# Designing a minibinder against a DUF1488 domain

The target is a DUF1488 domain-containing protein from Pseudoalteromonas.

Target sequence: MKQLEILDEEHMSWLLFRCGDEHFISVIAGTVGVFTLEVKLSNAEASLYAKNGKKYIDELAGSIRYNPKHFESRCIKEFRLAYDVQSALIEWRV

Starting binder: SAFKELLKFLWNADIIAFFSPSKEDSIKWLKILKKGIKILKKAKEEGNVKKFFEEFEKLLEEEEKKNPELFDEEYEEFREVFEELKKKYA

Folding the sequences together gives this model.
């Protein structure tokens, strides 16, 4: 199982993960019921995060919420079964 | 499918627990939910959704005895959803 780590988060908005050279965003959506969309970042998006930080991720999360179909090819099904997300969550809060 | 909905249910709980204002309660719940996802994975491998409900409910009862204060009004909302899923799939 590849080790997953959190790089950044915004309260009730998104979490940003890294595994090796890959980056993933989990975008929190919905106001009545909470659900998430998991999207693998492109290399360009990862570079923009490295340059601009959380502000860029806020913008990316907004884009994903607005038009999730645009990101479908990079959505990760069953992300939490493929990666040890729970350990990353716990380690971040420690 | 039942396993898809249960995975979503536990993940939503992980998110709510992660953002809890109580760091201590957050970590305690995340650890409980980590055990929950392990139970779900095993139930999925065995094709036995009823086993998930039985084992996870037992886990929750054991944890409540240890830390009753952790099981507050937010837990009651979580429990209502759990019971609805149990009626639907168990």
């Amino acid at each position: 199982m590849k080790q997953l780590e959190i790089l950044d988060e915004e309260h009730m908005s998104w979490l940003l993960f890294r595994c090796g050279d890959e980056h993933f965003i989990s975008v929190i959506a919905g106001t009545v019921g909470v659900f998430t969309l998991e999207v693998k970042l492109s290399n360009a998006e990862a570079s923009l995060y490295a340059k601009n930080g959380k502000k860029y991720i806020d913008e990316l999360a907004g884009s994903i919420r607005y038009n999730p179909k645009h990101f479908e090819s990079r959505c990760i099904k069953e992300f939490r079964l493929a990666y040890d997300v729970q350990s990353a969550l716990i380690e971040w809060r420690v | 499918s039942a396993f898809k909905e249960l995975l979503k249910f536990l993940w939503n709980a992980d998110i709510i627990a992660f953002f809890s204002p109580s760091k201590e309660d957050s970590i305690k719940w995340l650890k409980i939910l980590k055990k929950g996802i392990k139970i779900l994975k095993k139930a999925k491998e065995e094709g036995n959704v009823k086993k998930f409900f039985e084992e996870f409910e037992k886990l929750l009862e054991e944890e409540e005895k240890k830390n009753p204060e952790l099981f507050d009004e937010e837990y009651e909302e979580f429990r209502e959803v759990f019971e609805e899923l149990k009626k639907k799939y168990a």

All structures and binding effects here are computed, not measured, and may be mistaken.

## The surface around target I90 and R93

What happens if binder helix 2 takes the mutations S26Q and L30N?

Prediction: The pair is strongly deleterious. In the starting binder, S26 hydrogen-bonds to target R93, and L30 rests against target L89 and I90. The mutant cannot be placed reliably on the target. A polar asparagine probably suits those hydrophobic neighbours poorly, though the longer glutamine may also interfere. The starting binder remains the template, the best design so far, on which the next mutant is built.

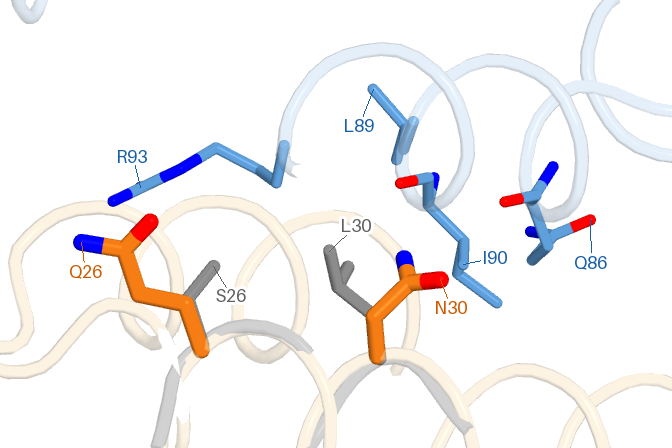
L30N and S26Q are overlaid on the template's pose near target Q86, L89, I90 and R93, with old side chains gray, new ones orange and target residues blue. The close-ups each come from a single predicted structure, whose polar contacts are dashed; the description keeps to bonds found in a majority of the models.

How does the same helix respond to I27D and K31W?

Prediction: Modelled binding is greatly reduced, and the template stays. Binder I27 lies against target R93 and V94, while K31 touches target I90. With no dependable arrangement for the mutant, its contacts are unknown. Aspartate could in principle pair with arginine, but it gives up the hydrocarbon surface that suits a neighbouring valine.

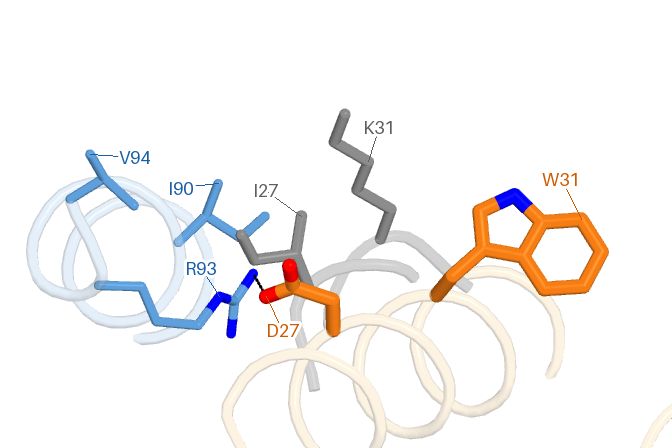
I27D and K31W are shown with target I90, R93 and V94.

What about I15L in binder helix 1, together with S26V?

Prediction: This is highly damaging, and neither mutation is kept. Binder I15 contacts target I28 and T36, and S26 bonds to target R93. The mutant's placement is uncertain. Valine lacks serine's hydroxyl, and leucine branches at a different carbon from isoleucine, so either lost hydrogen bonding or altered shape could be responsible.

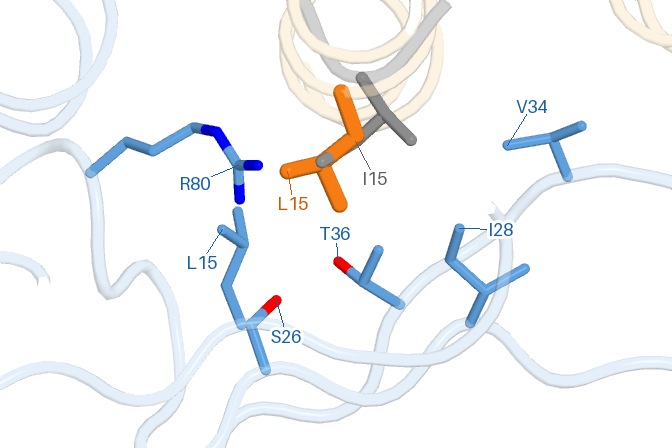
Binder mutation I15L appears among target L15, S26, I28, V34, T36 and R80.

## Where the binder meets the target's strands and helices

What follows from F18L in binder helix 1 and I37E in helix 2?

Prediction: The pair is roughly neutral, so the template is retained. Binder F18 spans target I6, E9, L15, L89, W92 and R93. Leucine keeps target L15, L89 and R93, along with the hydrogen bond from its own backbone to R93. At binder position 37, glutamate gives up target L81 but forms a salt bridge with target R80 and a hydrogen bond to Q86. Gains may offset losses, or the ring may contribute less than its reach suggests.

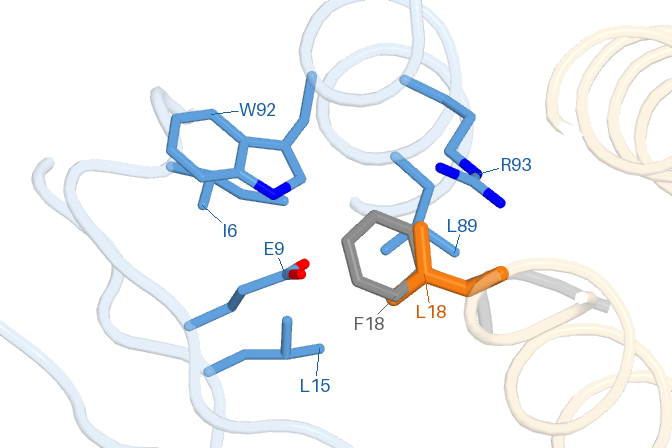
F18L is shown beside target I6, E9, L15, L89, W92 and R93.

How does the binder fare with N12I and I27L?

Prediction: Expected binding is improved, and this mutant becomes the template. Binder N12 hydrogen-bonds to the backbone of target V34, whereas isoleucine makes a nonpolar contact with that residue. Binder L27 keeps target R93 and V94 and also reaches I90. Added hydrophobic contact is a plausible cause, although neither mutation is tested alone.

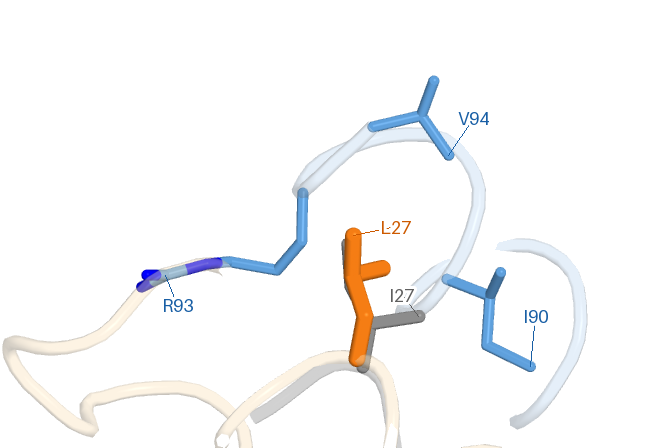
I27L is drawn with target I90, R93 and V94.

Suppose binder helix 1 receives L7W, W11Y and F18V. What then?

Prediction: The combination is strongly deleterious and is dropped. Binder W7 keeps target R80 but loses L81. Binder Y11 still bonds to target E38 and gains a bond to target S26, but no longer meets T36. Binder V18 touches only target L89 and R93. With contacts lost at every mutated position, no single change can take the blame.

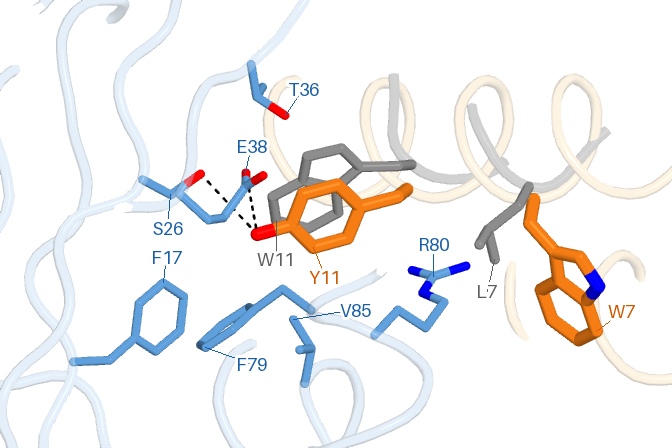
W11Y and L7W appear with target residues including S26, T36, E38, R80 and V85.

What do L30R and K44Y do to binder helix 2?

Prediction: They sharply reduce computed binding, leaving the template as it is. No trustworthy complex emerges. Arginine would bring a charge to where binder L30 meets target L89 and I90, and tyrosine cannot reproduce the salt bridge from binder K44 to target E78. Either could be costly.

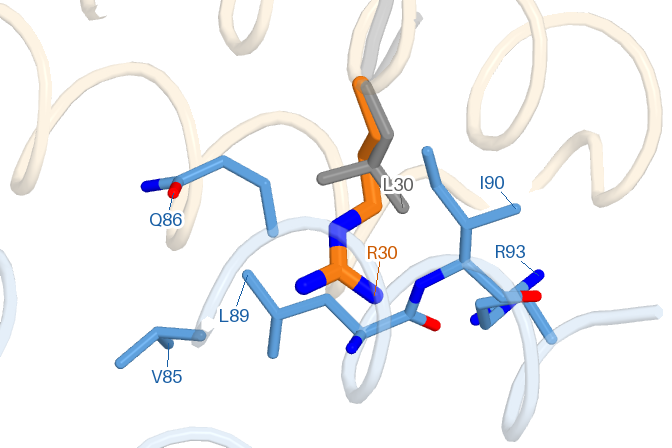
L30R is overlaid on the template's pose beside target V85, Q86, L89, I90 and R93.

And if that helix instead carries K23D, S26E and L27F?

Prediction: The set is severely damaging and goes no further. In the template, K23 touches target V94, S26 bonds to target R93, and L27 nestles against target I90, R93 and V94. Acids near an arginine might seem attractive, yet the mutant has no well-defined position on the target. The larger side chains at 26 and 27 may crowd this region.

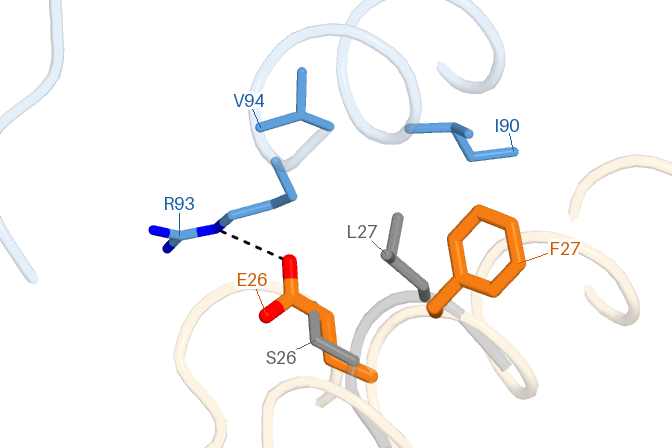
L27F and S26E are shown near target I90, R93 and V94.

What should we expect from F18Y, S20K and K23R, in and around the loop joining these binder helices?

Prediction: Modelled binding is much reduced, and the template holds. Binder Y18 keeps the phenylalanine's contacts and adds hydrogen bonds to target E9 and W92. Binder K20 preserves a backbone bond to target R93, while R23 bonds to that residue's backbone. Binder K34 loses its bond to target S87, but other contacts form, and the contacts do not explain so large a decline.

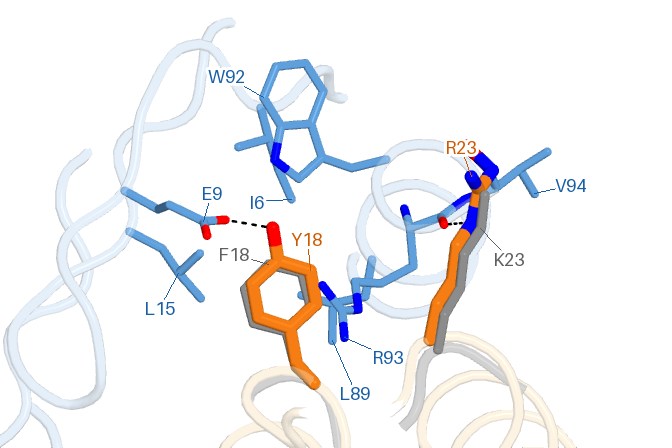
F18Y and K23R appear with target I6, E9, L15, L89, W92, R93 and V94.

## The region around target R80 and Q86

Where do binder mutations W11N and I37T lead?

Prediction: They are beneficial, and both enter the template. Binder W11 bonds to target T36 and E38 and leans on R80 and V85; asparagine keeps only the R80 contact. Binder T37 replaces a nonpolar contact with target Q86 by a hydrogen bond, and binder K23 gains contact with target R93. Smaller polar groups may suit this polar region, though their separate effects are unknown.

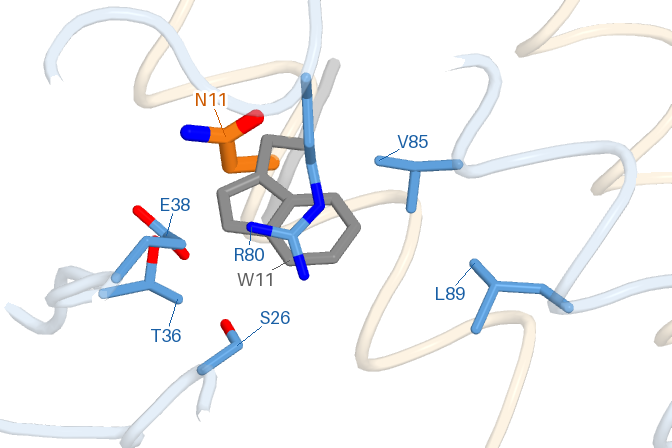
W11N is shown among target S26, T36, E38, R80, V85 and L89.

What is the effect of K8Q, D14S and F18V in binder helix 1?

Prediction: The combination is advantageous and becomes the template. Binder Q8 stays against target F35 and adds hydrogen bonds to the side chain and backbone of T36. Binder S14 exchanges a salt bridge with target R80 for a hydrogen bond and still bonds to Q86, while binder L7 and L10 gain contact with R80. Binder V18 retains target L89 and its own backbone bond to R93. F18V also occurs in an earlier rejected mutant, so the surrounding changes seem to matter.

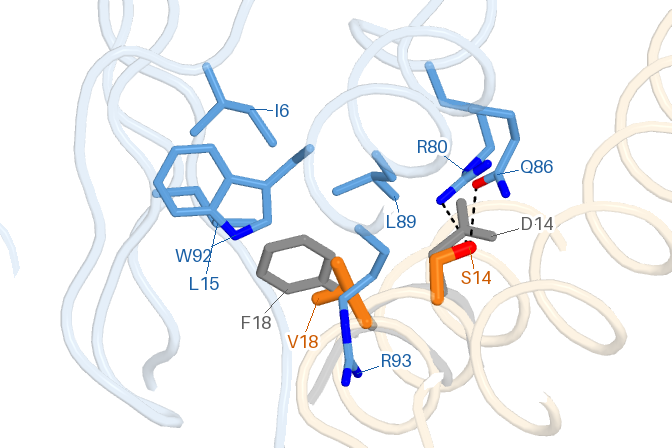
F18V and D14S are drawn with target I6, L15, R80, Q86, L89, W92 and R93.

How do L30Q and K41E in binder helix 2 compare with this template?

Prediction: Computed binding is reduced, so neither is adopted. Binder Q30 still touches target L89 and I90, but its backbone no longer bonds to Q86. Binder E41 meets target L81, as the lysine does. A polar amide beside hydrophobic residues may be the cost, although the charge reversal could contribute.

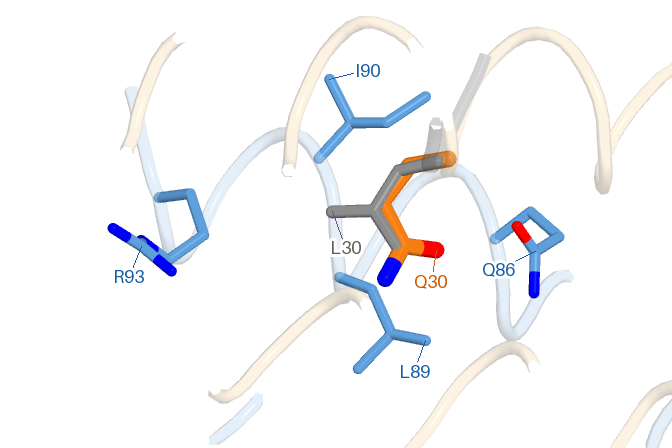
L30Q appears beside target Q86, L89, I90 and R93.

## Along the two binder helices

What if binder helix 1 takes I12A, A17G and F19L?

Prediction: The effect is strongly deleterious, and the template stands. Binder A12 keeps target F35 but loses V34, and G17 gives up a marginal contact with target R93. Binder L19 stays by target E9, M12 and L15 and reaches W14 and I28. Binder Q8 also loses part of its hold on target F35 and T36. Less coverage there may hurt, as may glycine's tendency to loosen helices.

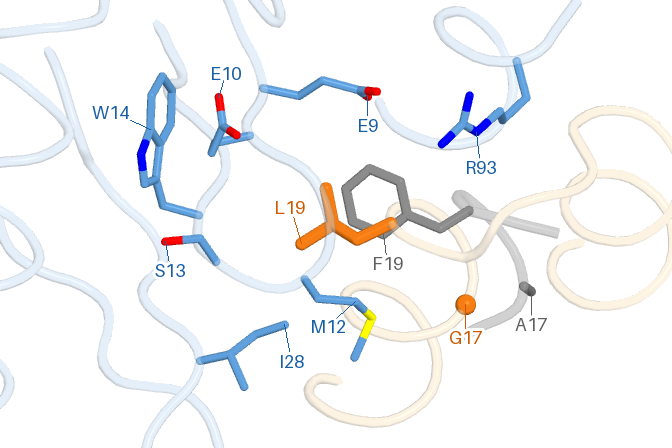
F19L and A17G are shown with target residues including E9, M12, W14, I28 and R93.

How does the interface respond to binder mutations L10Y, I15L and L30F?

Prediction: Expected binding is greatly reduced, and the mutant is set aside. Binder Y10 only grazes target R80, losing the backbone bond that L10 makes. Leucine at binder position 15 keeps target I28 but trades M12 for target L15 and T36. Binder F30 adds target R93 but loses its backbone bond to Q86. The bulkier rings may nudge the helices out of place.

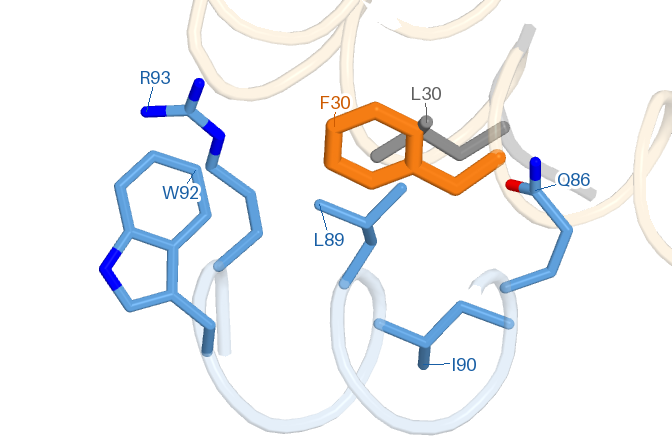
L30F is drawn among target Q86, L89, I90, W92 and R93.

What comes of the adjacent binder mutations L33Y and K34R?

Prediction: They are highly damaging and are not carried forward. Binder L33 only brushes target Q86, while K34 lies along Q86 and bonds to target S87. The mutant settles into no reliable orientation, so crowding by the larger side chains is only a guess.

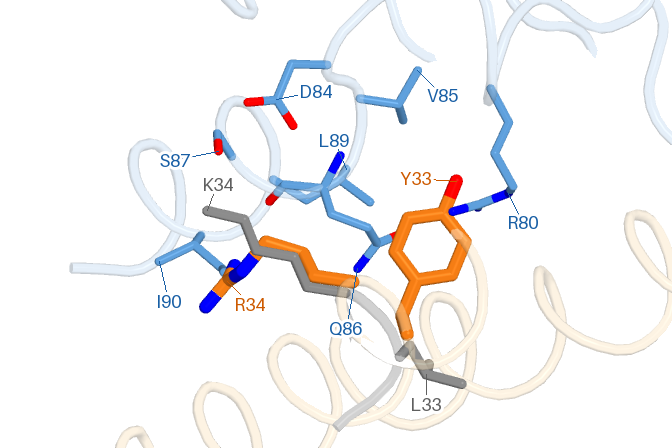
K34R and L33Y are overlaid on the template's pose near target residues including D84, Q86 and S87.

What about binder I12F, P21T and S26T, spread over helix 1, the loop and helix 2?

Prediction: Modelled binding drops steeply, so the template is unchanged. Binder F12 keeps target V34 but loses F35, and T21 loses proline's faint contact with target R93. Binder T26 touches R93 without hydrogen-bonding to it. Threonine still has a hydroxyl, but its extra methyl group may keep it from pointing where serine's does.

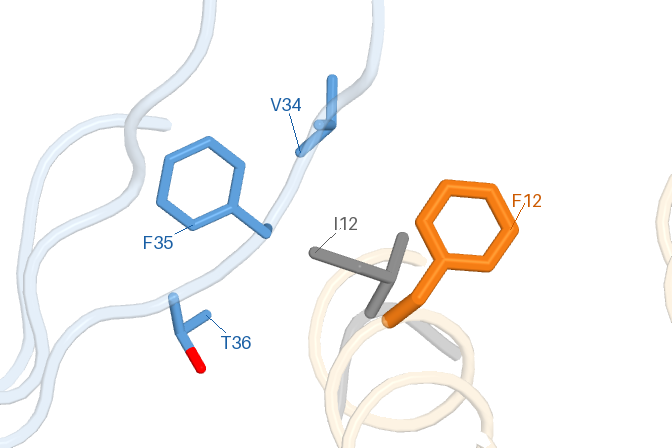
I12F is shown with target V34, F35 and T36.

What happens with L27W and K44L in binder helix 2?

Prediction: The pair is strongly deleterious, and the template is kept. Binder W27 only skims target I90, R93 and V94, where leucine sits closely, which suggests that the ring fits poorly. Binder L44 loses the salt bridge to target E78 and finds no lasting contact in its place.

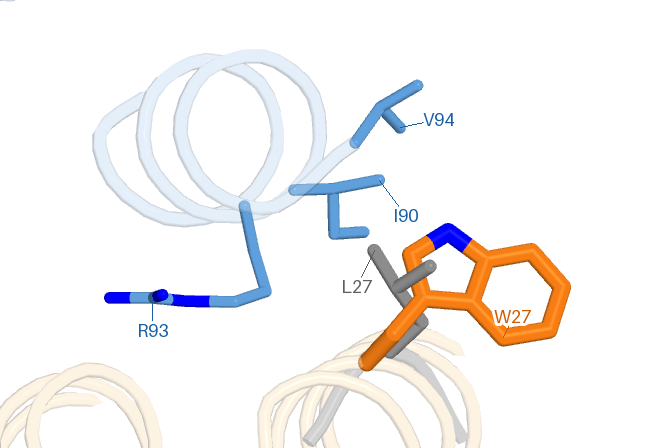
L27W appears beside target I90, R93 and V94.

## The interface as a whole

The best design carries K8Q, W11N, N12I, D14S, F18V, I27L and I37T. Its predicted binding is greatly improved over the start, and its interface is modelled with confidence.

Final binder: SAFKELLQFLNIASIIAVFSPSKEDSLKWLKILKKGTKILKKAKEEGNVKKFFEEFEKLLEEEEKKNPELFDEEYEEFREVFEELKKKYA

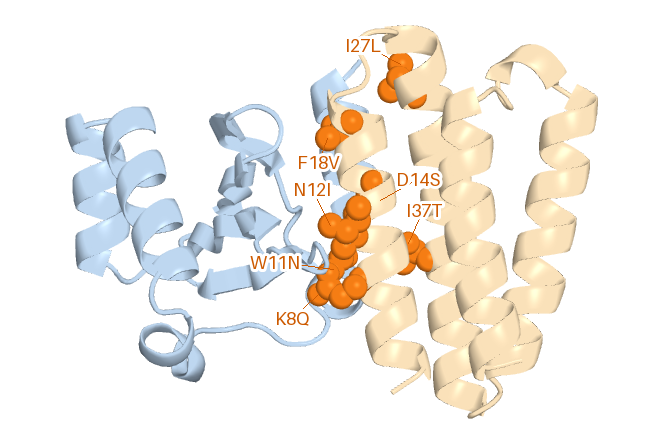
The whole final complex shows the target in pale blue and the binder in pale orange, with side chains that differ from the start as orange spheres.

So what does this target want? Since every mutant combines changes, preferences at single positions are inferences. The predictions favor medium-sized aliphatic side chains on the hydrophobic patches: binder I12 on target V34 and F35, binder I15 on target M12 and I28, and binder L27 and L30 across target L89, I90 and V94. Binder F19 covers target H11, M12 and L15, while valine can suffice at position 18.

Around target T36, R80 and Q86, they favor uncharged hydrogen-bonding groups, supplied by binder Q8, N11, S14 and T37. They also favor keeping target R93 held by binder S26 and the backbone at 18 and 20, with binder K34 bonded to target S87 and binder K44 paired with target E78.

The predictions disfavor mutants with polar or charged residues at binder positions 27 and 30, aromatic rings at 7, 10, 12, 27, 30 or 33, leucine at 15, or replacements for S26 and K44. Overall, they appear to reward matching shape and polarity more than larger side chains or additional contacts.